Q: What surface of the target does the binder cover?

A: A largely helical patch, mixing nonpolar and charged side chains, on an SCP2 sterol-binding domain-containing protein from a Myxococcales bacterium. All structures and binding effects here are computed, not measured.

Q: The target sequence is: MPDASTSFTRDIPERIAKNPARASLIGATFVFRITGEGGGTWTVALKDNAGVVPGEAEDADCTLTMTHDAWREISDHPGRAMHHFTSGVVQVTGNAMLAIKLPAIIG

The starting binder, a 75-residue minibinder, is: SRLKMIAEFPEEVRENVLDFMDFLEKEIKRYKKAGKDPAYVKRLEKIYKQAKKYLKENDEEFKRKMKEEKEALAQ

Backbone model:
């Protein structure tokens, strides 16, 4: 499974580009804070001019924080995301229910 | 088509919410049967209420988007 940098600079932008109309239907901006070695912070805009940029947008609707290891585990085993959310392994602030829309667009 | 996409996306979101609610129901039942961690059970029950509310809001959002798209096509 690729690291967070590859995910946010290549894989997620490609998935968004394949389906920009669905990004507009979400109408929200997400910040991902991936902590630990190989991590980083990225803003994923899922709106009319959808895309991914490095850094943290001040007006994000939803912020997700997790370790790089947790990112990789969720990417390898998407069915575990619900446990990670309820257990606090993935910390979500802002409008947390918006994260439910993410699998429909970015997988 | 755009109209087809607008119709299908809320149903996909609805399916995700229903899957999450099913997960929460099973987890709550499992922990209650085991007699474990009542604070965690309360957290799960709160999340379940939030998910149920979101399901209703998603259905309303879908209805609005369909109306808007049909009006745009009529122009």
């Amino acid at each position: 499974m690729p690291d967070a940098s590859t995910s946010f600079t290549r894989d997620i932008p490609e998935r968004i580009a394949k389906n920009p109309a669905r990004a507009s239907l979400i109408g929200a901006t997400f910040v991902f804070r991936i902590t630990g070695e190989g991590g980083g912070t990225w803003t994923v805009a899922l709106k009319d001019n959808a895309g991914v940029v490095p850094g943290e947008a001040e007006d994000a609707d939803c912020t997700l924080t997790m370790t790089h290891d947790a990112w990789r585990e969720i990417s390898d085993h998407p069915g575990r995301a619900m446990h990670h959310f309820t257990s606090g392994v993935v910390q979500v602030t802002g409008n947390a229910m918006l994260a439910i829309k993410l699998p429909a667009i970015i997988g | 088509s755009r109209l087809k996409m607008i119709a299908e996306f809320p149903e996909e979101v609805r399916e995700n919410v229903l899957d999450f609610m099913d997960f929460l129901e099973k987890e709550i039942k499992r922990y209650k049967k085991a007699g474990k961690d009542p604070a965690y059970v309360k957290r799960l029950e709160k999340i379940y209420k939030q998910a149920k509310k979101y399901l209703k809001e998603n259905d309303e959002e879908f209805k609005r988007k369909m109306k808007e798209e049909k009006e745009a096509l009529a122009q």

Each mutant is compared with the reference, the best design so far. Binder Tyr40, in helix 2, touches and hydrogen-bonds to target Thr86. Should Tyr40 to Phe bind worse than the reference?

A: No, it should bind about the same. Phe keeps the contact without the hydrogen bond, so the hydroxyl seems dispensable.

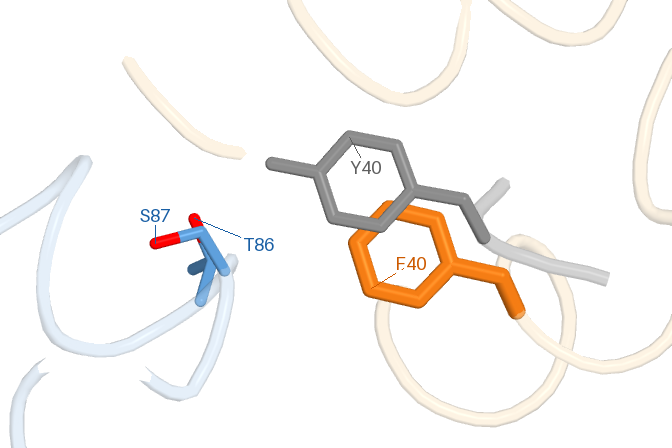
Tyr40 to Phe beside target Thr86 and Ser87, with the old side chain gray, the new one orange and target residues blue. Each close-up shows one of several predicted models, with close polar atoms joined by dashes; the description keeps to bonds found in a majority of the models.

Q: Binder Leu44 also rests against target Thr86. How would you categorise Leu44 to Arg?

A: Strongly affinity-reducing, by prediction. No reliable complex emerges, perhaps because a long, charged side chain cannot fit this close contact.

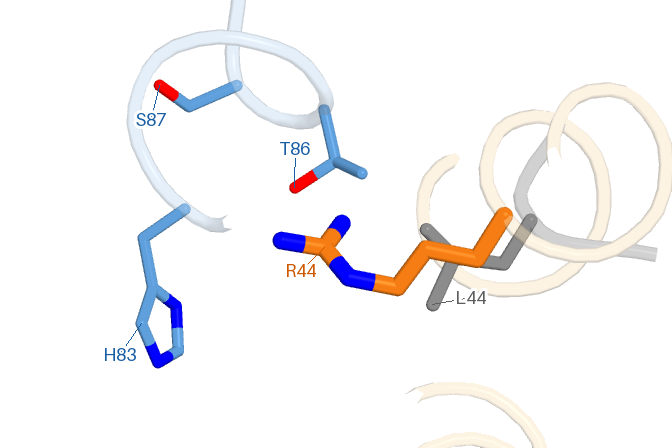
Leu44 to Arg, overlaid on the earlier pose, near target His83, Thr86 and Ser87.

Q: Binder Val17, in helix 1, touches target Ile100. What does Val17 to Phe predict for engagement?

A: Probably stronger engagement, making this the reference. Phe reaches target Met97 as well as Ile100, and binder Phe20 gains Ile100, though binder Ile47 loses target Phe85. The larger ring plausibly covers nonpolar surface that Val left open.

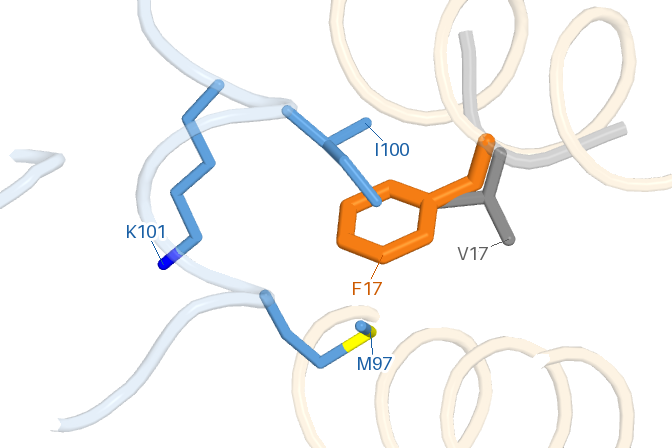
Val17 to Phe with target Met97, Ile100 and Lys101.

Q: Binder Glu12 forms a salt bridge with target Arg22. Does Glu12 to Asp make a weaker binder?

A: No, predicted binding is essentially unchanged. Asp keeps the bridge and touches target Ala104, while neighbouring contacts rearrange. Either acid appears to serve.

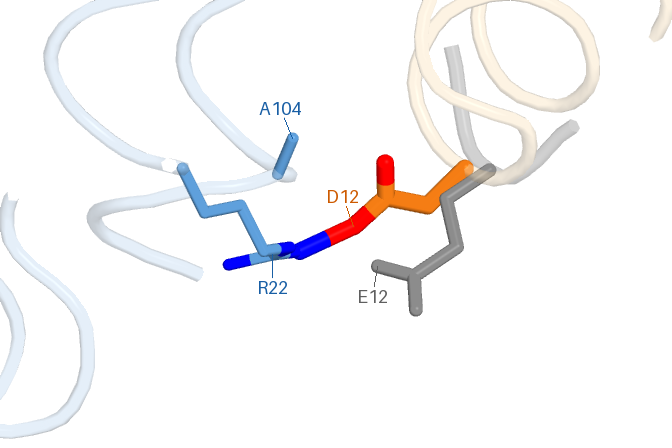
Glu12 to Asp with target Arg22 and Ala104.

Q: Binder Phe20 lies against target Met82, Phe85, Thr86 and Ile100. Plainly, does Phe20 to Arg help or harm?

A: It is predicted to harm badly. The binder finds no dependable placement, probably because burying a charge in this mostly nonpolar patch is costly.

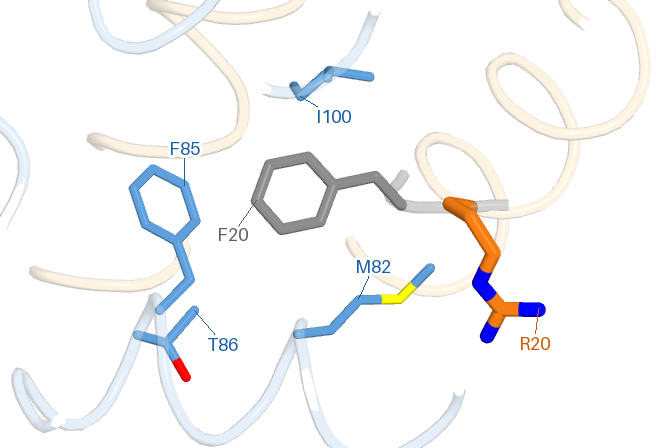
Phe20 to Arg, overlaid on the earlier pose, among target Met82, Phe85, Thr86 and Ile100.

Q: At that same site, should Phe20 to Leu bind worse than the reference?

A: No, about the same is expected. Leu retains target Met82 and Ile100 but loses Phe85 and Thr86. New contacts from binder Asp19 and Ile47 may compensate. Phe stays.

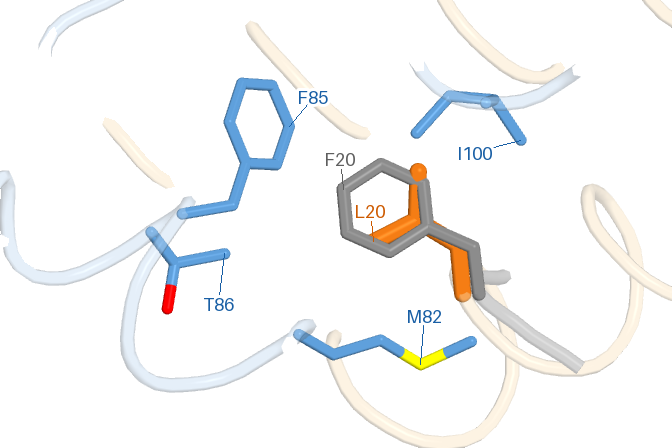
Phe20 to Leu among target Met82, Phe85, Thr86 and Ile100.

Q: Binder Asp19 grazes target Met82, and binder Arg43 hydrogen-bonds to the backbone of target Thr86. How would you categorise Asp19 to Glu with Arg43 to Lys?

A: Affinity-neutral, as modelled. Glu sits more fully against Met82, and Lys keeps the backbone bond. Both substitutions conserve charge, which may explain the tolerance.

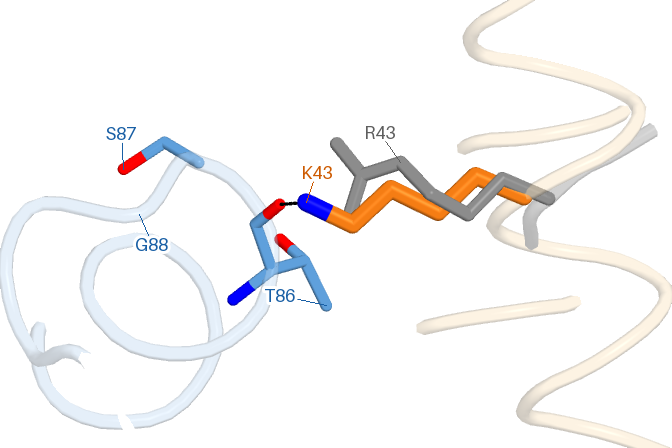
Arg43 to Lys near target Thr86, Ser87 and Gly88.

Q: Binder Tyr54, in helix 2, hydrogen-bonds to target Asn95 and touches Asn95, Met97 and Lys101. What follows from Tyr54 to Ala?

A: Probably stronger engagement, and this becomes the reference. Ala keeps only Met97, while binder Met5 gains target Arg22 and binder Phe17 gains Lys101. Removing a bulky ring may let the binder settle better, though the contacts alone do not establish why.

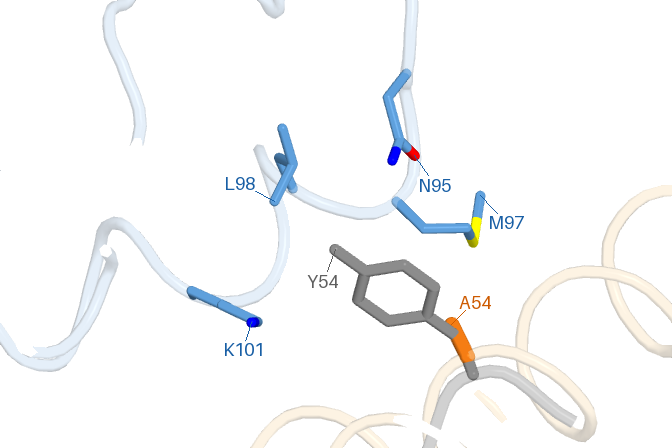
Tyr54 to Ala near target Asn95, Met97, Leu98 and Lys101.

Q: Binder Ile47 only brushes target Thr86 and Met97. Does Ile47 to Gly weaken binding?

A: Yes, the prediction is weaker. Gly makes no lasting target contact, and binder Arg43 loses its backbone bond. Glycine's flexibility may loosen helix 2.

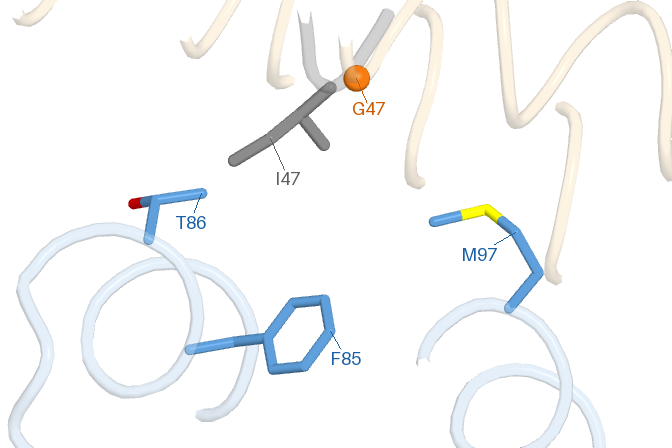
Ile47 to Gly near target Phe85, Thr86 and Met97.

Q: Take binder Arg43, with its bond to the target's Thr86 backbone. Does Arg43 to Phe help or harm?

A: It harms greatly in the prediction, leaving no trustworthy binding arrangement. Unlike Arg or Lys, a Phe side chain cannot donate that hydrogen bond, and its rigid ring may fit poorly.

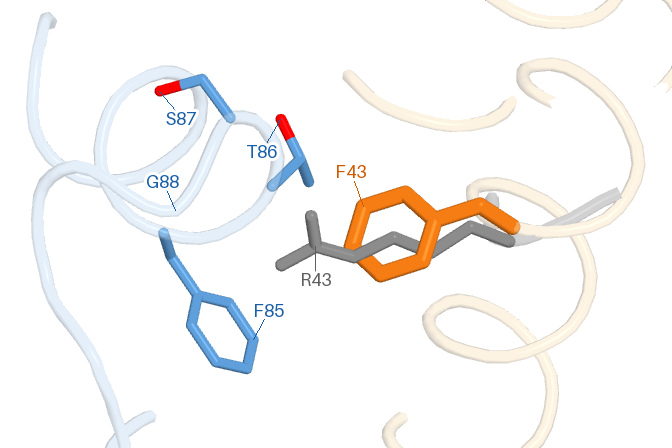
Arg43 to Phe, overlaid on the earlier pose, near target Phe85, Thr86, Ser87 and Gly88.

Q: Beside binder Phe20 and its patch, Phe23 touches target Met82 and His83. Should Phe20 to Leu with Phe23 to Met bind worse?

A: Yes, it should be worse than the reference. Met keeps those partners and adds Thr86, but Leu loses Phe85 and Thr86, and binder Tyr40 leaves Thr86. Losing both rings may be too much, although Leu's earlier tolerance was in a different background, so neither substitution is isolated.

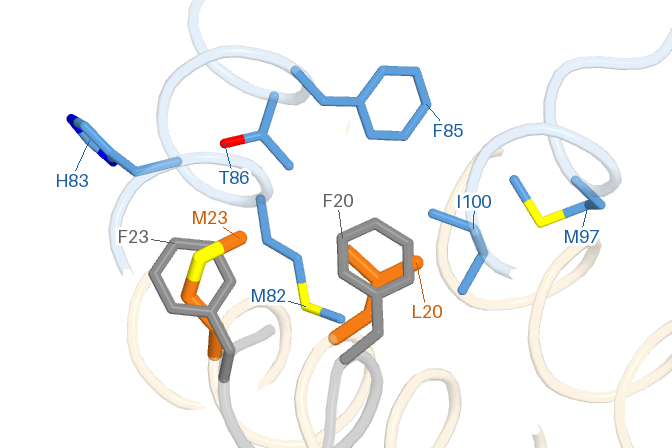
Phe20 to Leu and Phe23 to Met with target Met82, His83, Phe85, Thr86 and Ile100.

Q: Binder Phe17 touches target Ile100 and Lys101, while binder Ile47 skims Thr86 and Met97. How would you categorise Phe17 to Trp with Ile47 to Gln?

A: Predicted to be severely affinity-reducing, with no convincing complex. Trp may be too large, or Gln too polar; the pair cannot tell us which.

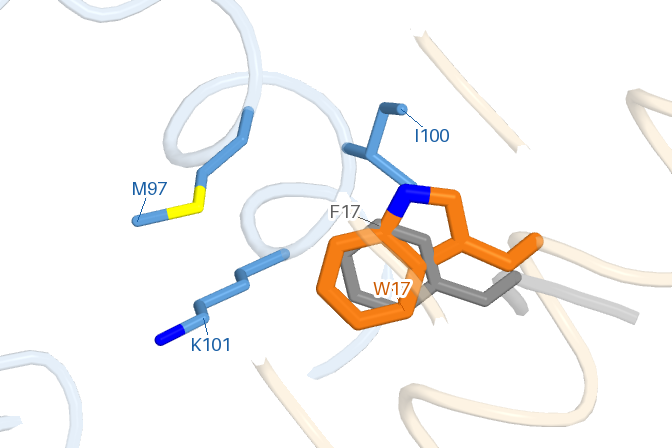
Phe17 to Trp near target Met97, Ile100 and Lys101.

Q: Binder Asn16 touches target Ile100 and hydrogen-bonds to its backbone, near Phe20's patch. What follows from Asn16 to Ser with Phe20 to His?

A: Probably much weaker engagement, as the binder's position becomes uncertain. Ser may be too short for the bond, and His too polar for the patch. Either could be responsible.

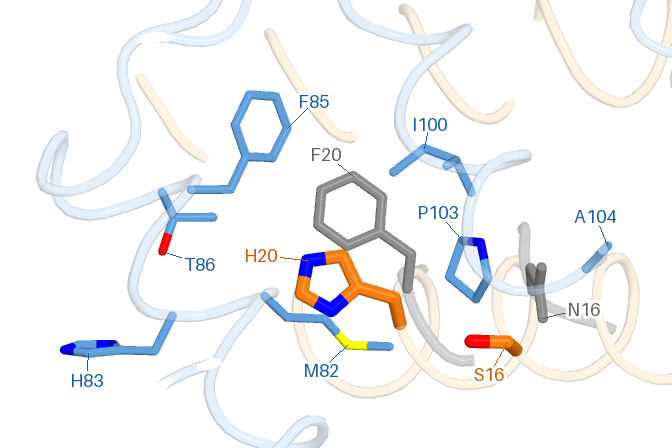
Phe20 to His and Asn16 to Ser, overlaid on the earlier pose, near target Met82, Phe85, Thr86 and Ile100.

Q: Binder Phe20 still meets target Met82, Phe85, Thr86 and Ile100. Does Phe20 to Met weaken binding?

A: Yes, predicted binding is far weaker. Met trades Thr86 for Met97, and binder Phe17 loses target Lys101. Those shifts hardly explain so large a drop, but with Leu tolerated earlier, shape or rigidity may matter beyond being nonpolar.

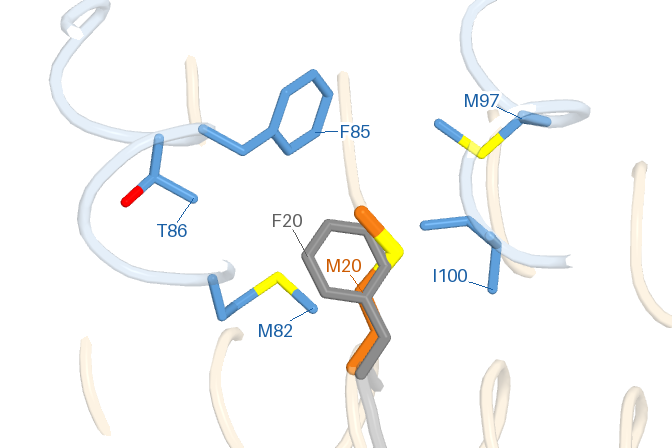
Phe20 to Met among target Met82, Phe85, Thr86, Met97 and Ile100.

Q: Binder Phe9, in helix 1, touches target Arg22, Leu25, Ile26, Ala104 and Ile105; binder Asp19 grazes Met82. Does Phe9 to Ile with Asp19 to Glu help or harm?

A: Neither, really, by prediction. Ile keeps only Arg22 and Leu25, while Glu leans on Met82. The ring's wider reach seems unnecessary, unless Glu offsets its loss.

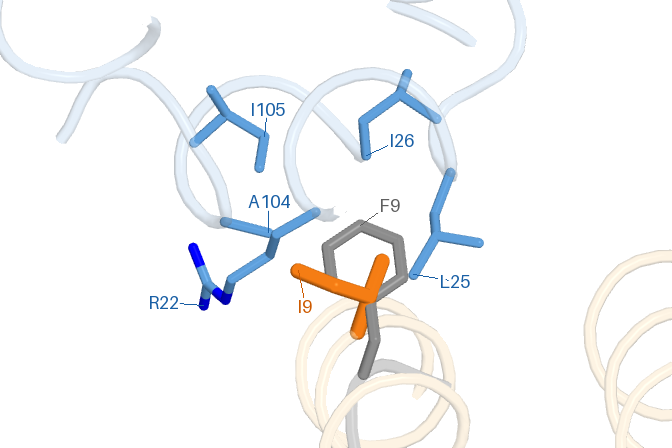
Phe9 to Ile near target Arg22, Leu25, Ile26, Ala104 and Ile105.

Q: Binder Leu24, in helix 1, makes only glancing contact with target Thr86. Should Leu24 to Ser bind worse?

A: Yes, worse binding is expected. Ser has no persistent target contact. So little is lost directly that Leu may matter mainly for holding the binder's helices together.

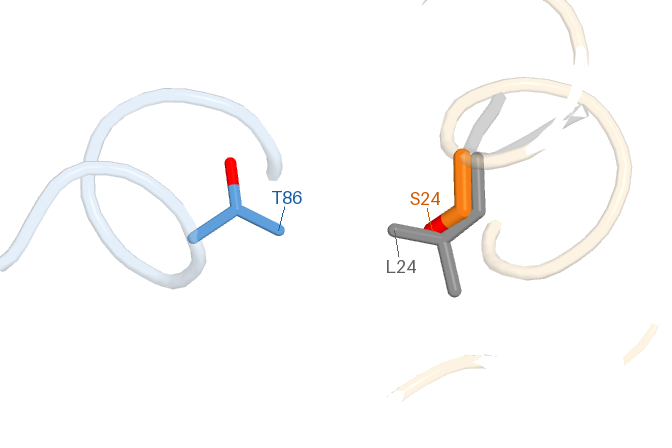
Leu24 to Ser near target Thr86.

Q: Binder Phe20 covers its patch, and Tyr40 touches and bonds to target Thr86. How would you categorise Phe20 to Ile with Tyr40 to Leu?

A: Strongly affinity-reducing, as computed. Ile retains only target Met82 and Ile100, Leu scarcely reaches Thr86, and binder Arg43 loses its backbone bond. Together they seem to release the grip around Thr86.

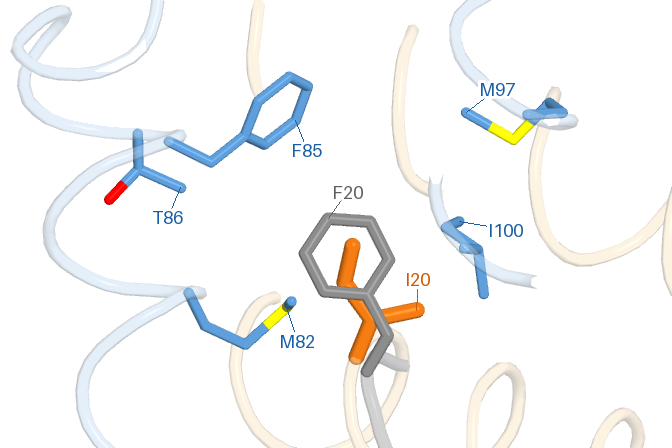
Phe20 to Ile among target Met82, Phe85, Thr86, Met97 and Ile100.

Q: In helix 1, binder Pro10 has no regular target contact, and Asp19 grazes target Met82. What follows from Pro10 to Phe with Asp19 to Ser?

A: Probably much stronger engagement, and the pair enters the reference. Neither position gains a contact, though binder Ile6 now meets target Leu25, replacing binder Met5 and Phe62, and binder Glu12 reaches Ala104. The contacts do not explain the size of the gain. Removing proline might steady the helix, or removing a charge beside Met82 might help; the substitutions are not separated.

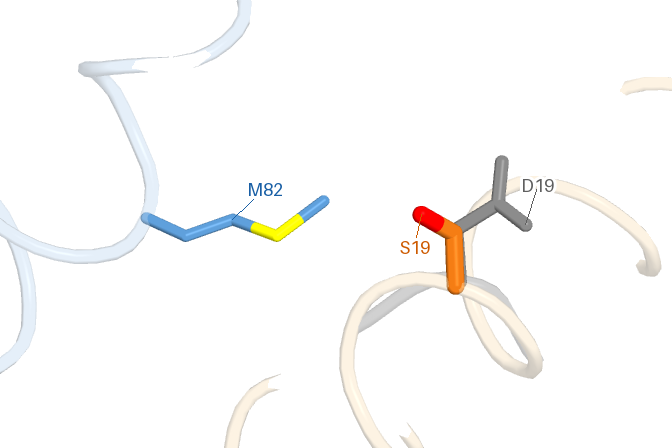
Asp19 to Ser near target Met82.

Q: Binder Phe17 now touches target Met97, Ile100 and Lys101. Does Phe17 to Leu weaken binding?

A: Yes, it is predicted to be weaker. Leu reaches only Ile100, as Val did, suggesting that Phe's span across this surface is useful.

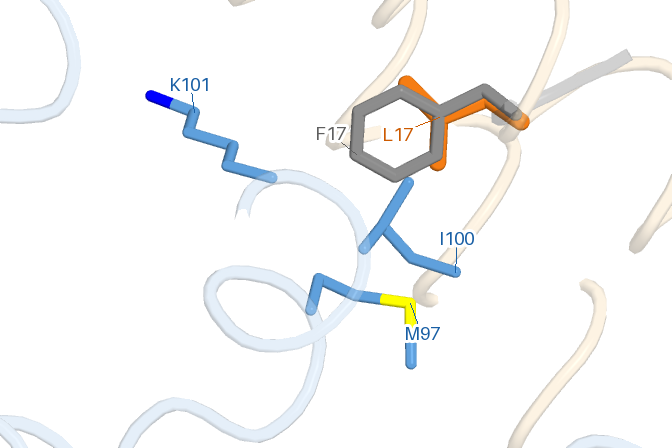
Phe17 to Leu with target Met97, Ile100 and Lys101.

Q: Which design is best overall?

A: The one carrying Pro10 to Phe, Val17 to Phe, Asp19 to Ser and Tyr54 to Ala. It is predicted to bind far better than the start, with a confidently modelled interface.

Its sequence is: SRLKMIAEFFEEVRENFLSFMDFLEKEIKRYKKAGKDPAYVKRLEKIYKQAKKALKENDEEFKRKMKEEKEALAQ

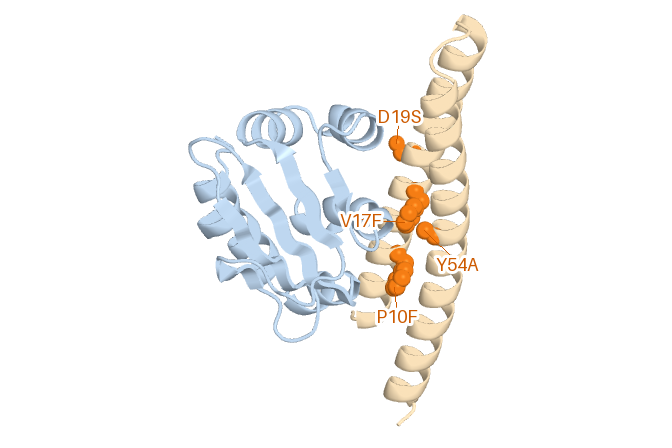
The final complex, with the target pale blue, the binder pale orange and side chains differing from the start as orange spheres.

Q: What does this target want from a binder?

A: The predictions favor a nonpolar face on helix 1. Binder Phe17 spans target Met97, Ile100 and Lys101, while binder Phe20 and Phe23 cover the area around target Met82, His83 and Phe85. Leu can sometimes serve at 20. Near target Arg22, the binder has more latitude: Glu or Asp at 12, and Phe or possibly Ile at 9.

Around target Thr86, they favor an aromatic binder residue at 40, Leu at 44 and a hydrogen-bond donor such as Arg or Lys at 43. They also favor Ala over Tyr at 54, Phe10 with Ser19 as a pair, and keeping Asn16, Leu24 and Ile47. They disfavor Arg at 20 or 44, Met at 20, Phe at 43, and shrinking 17, 24 or 47.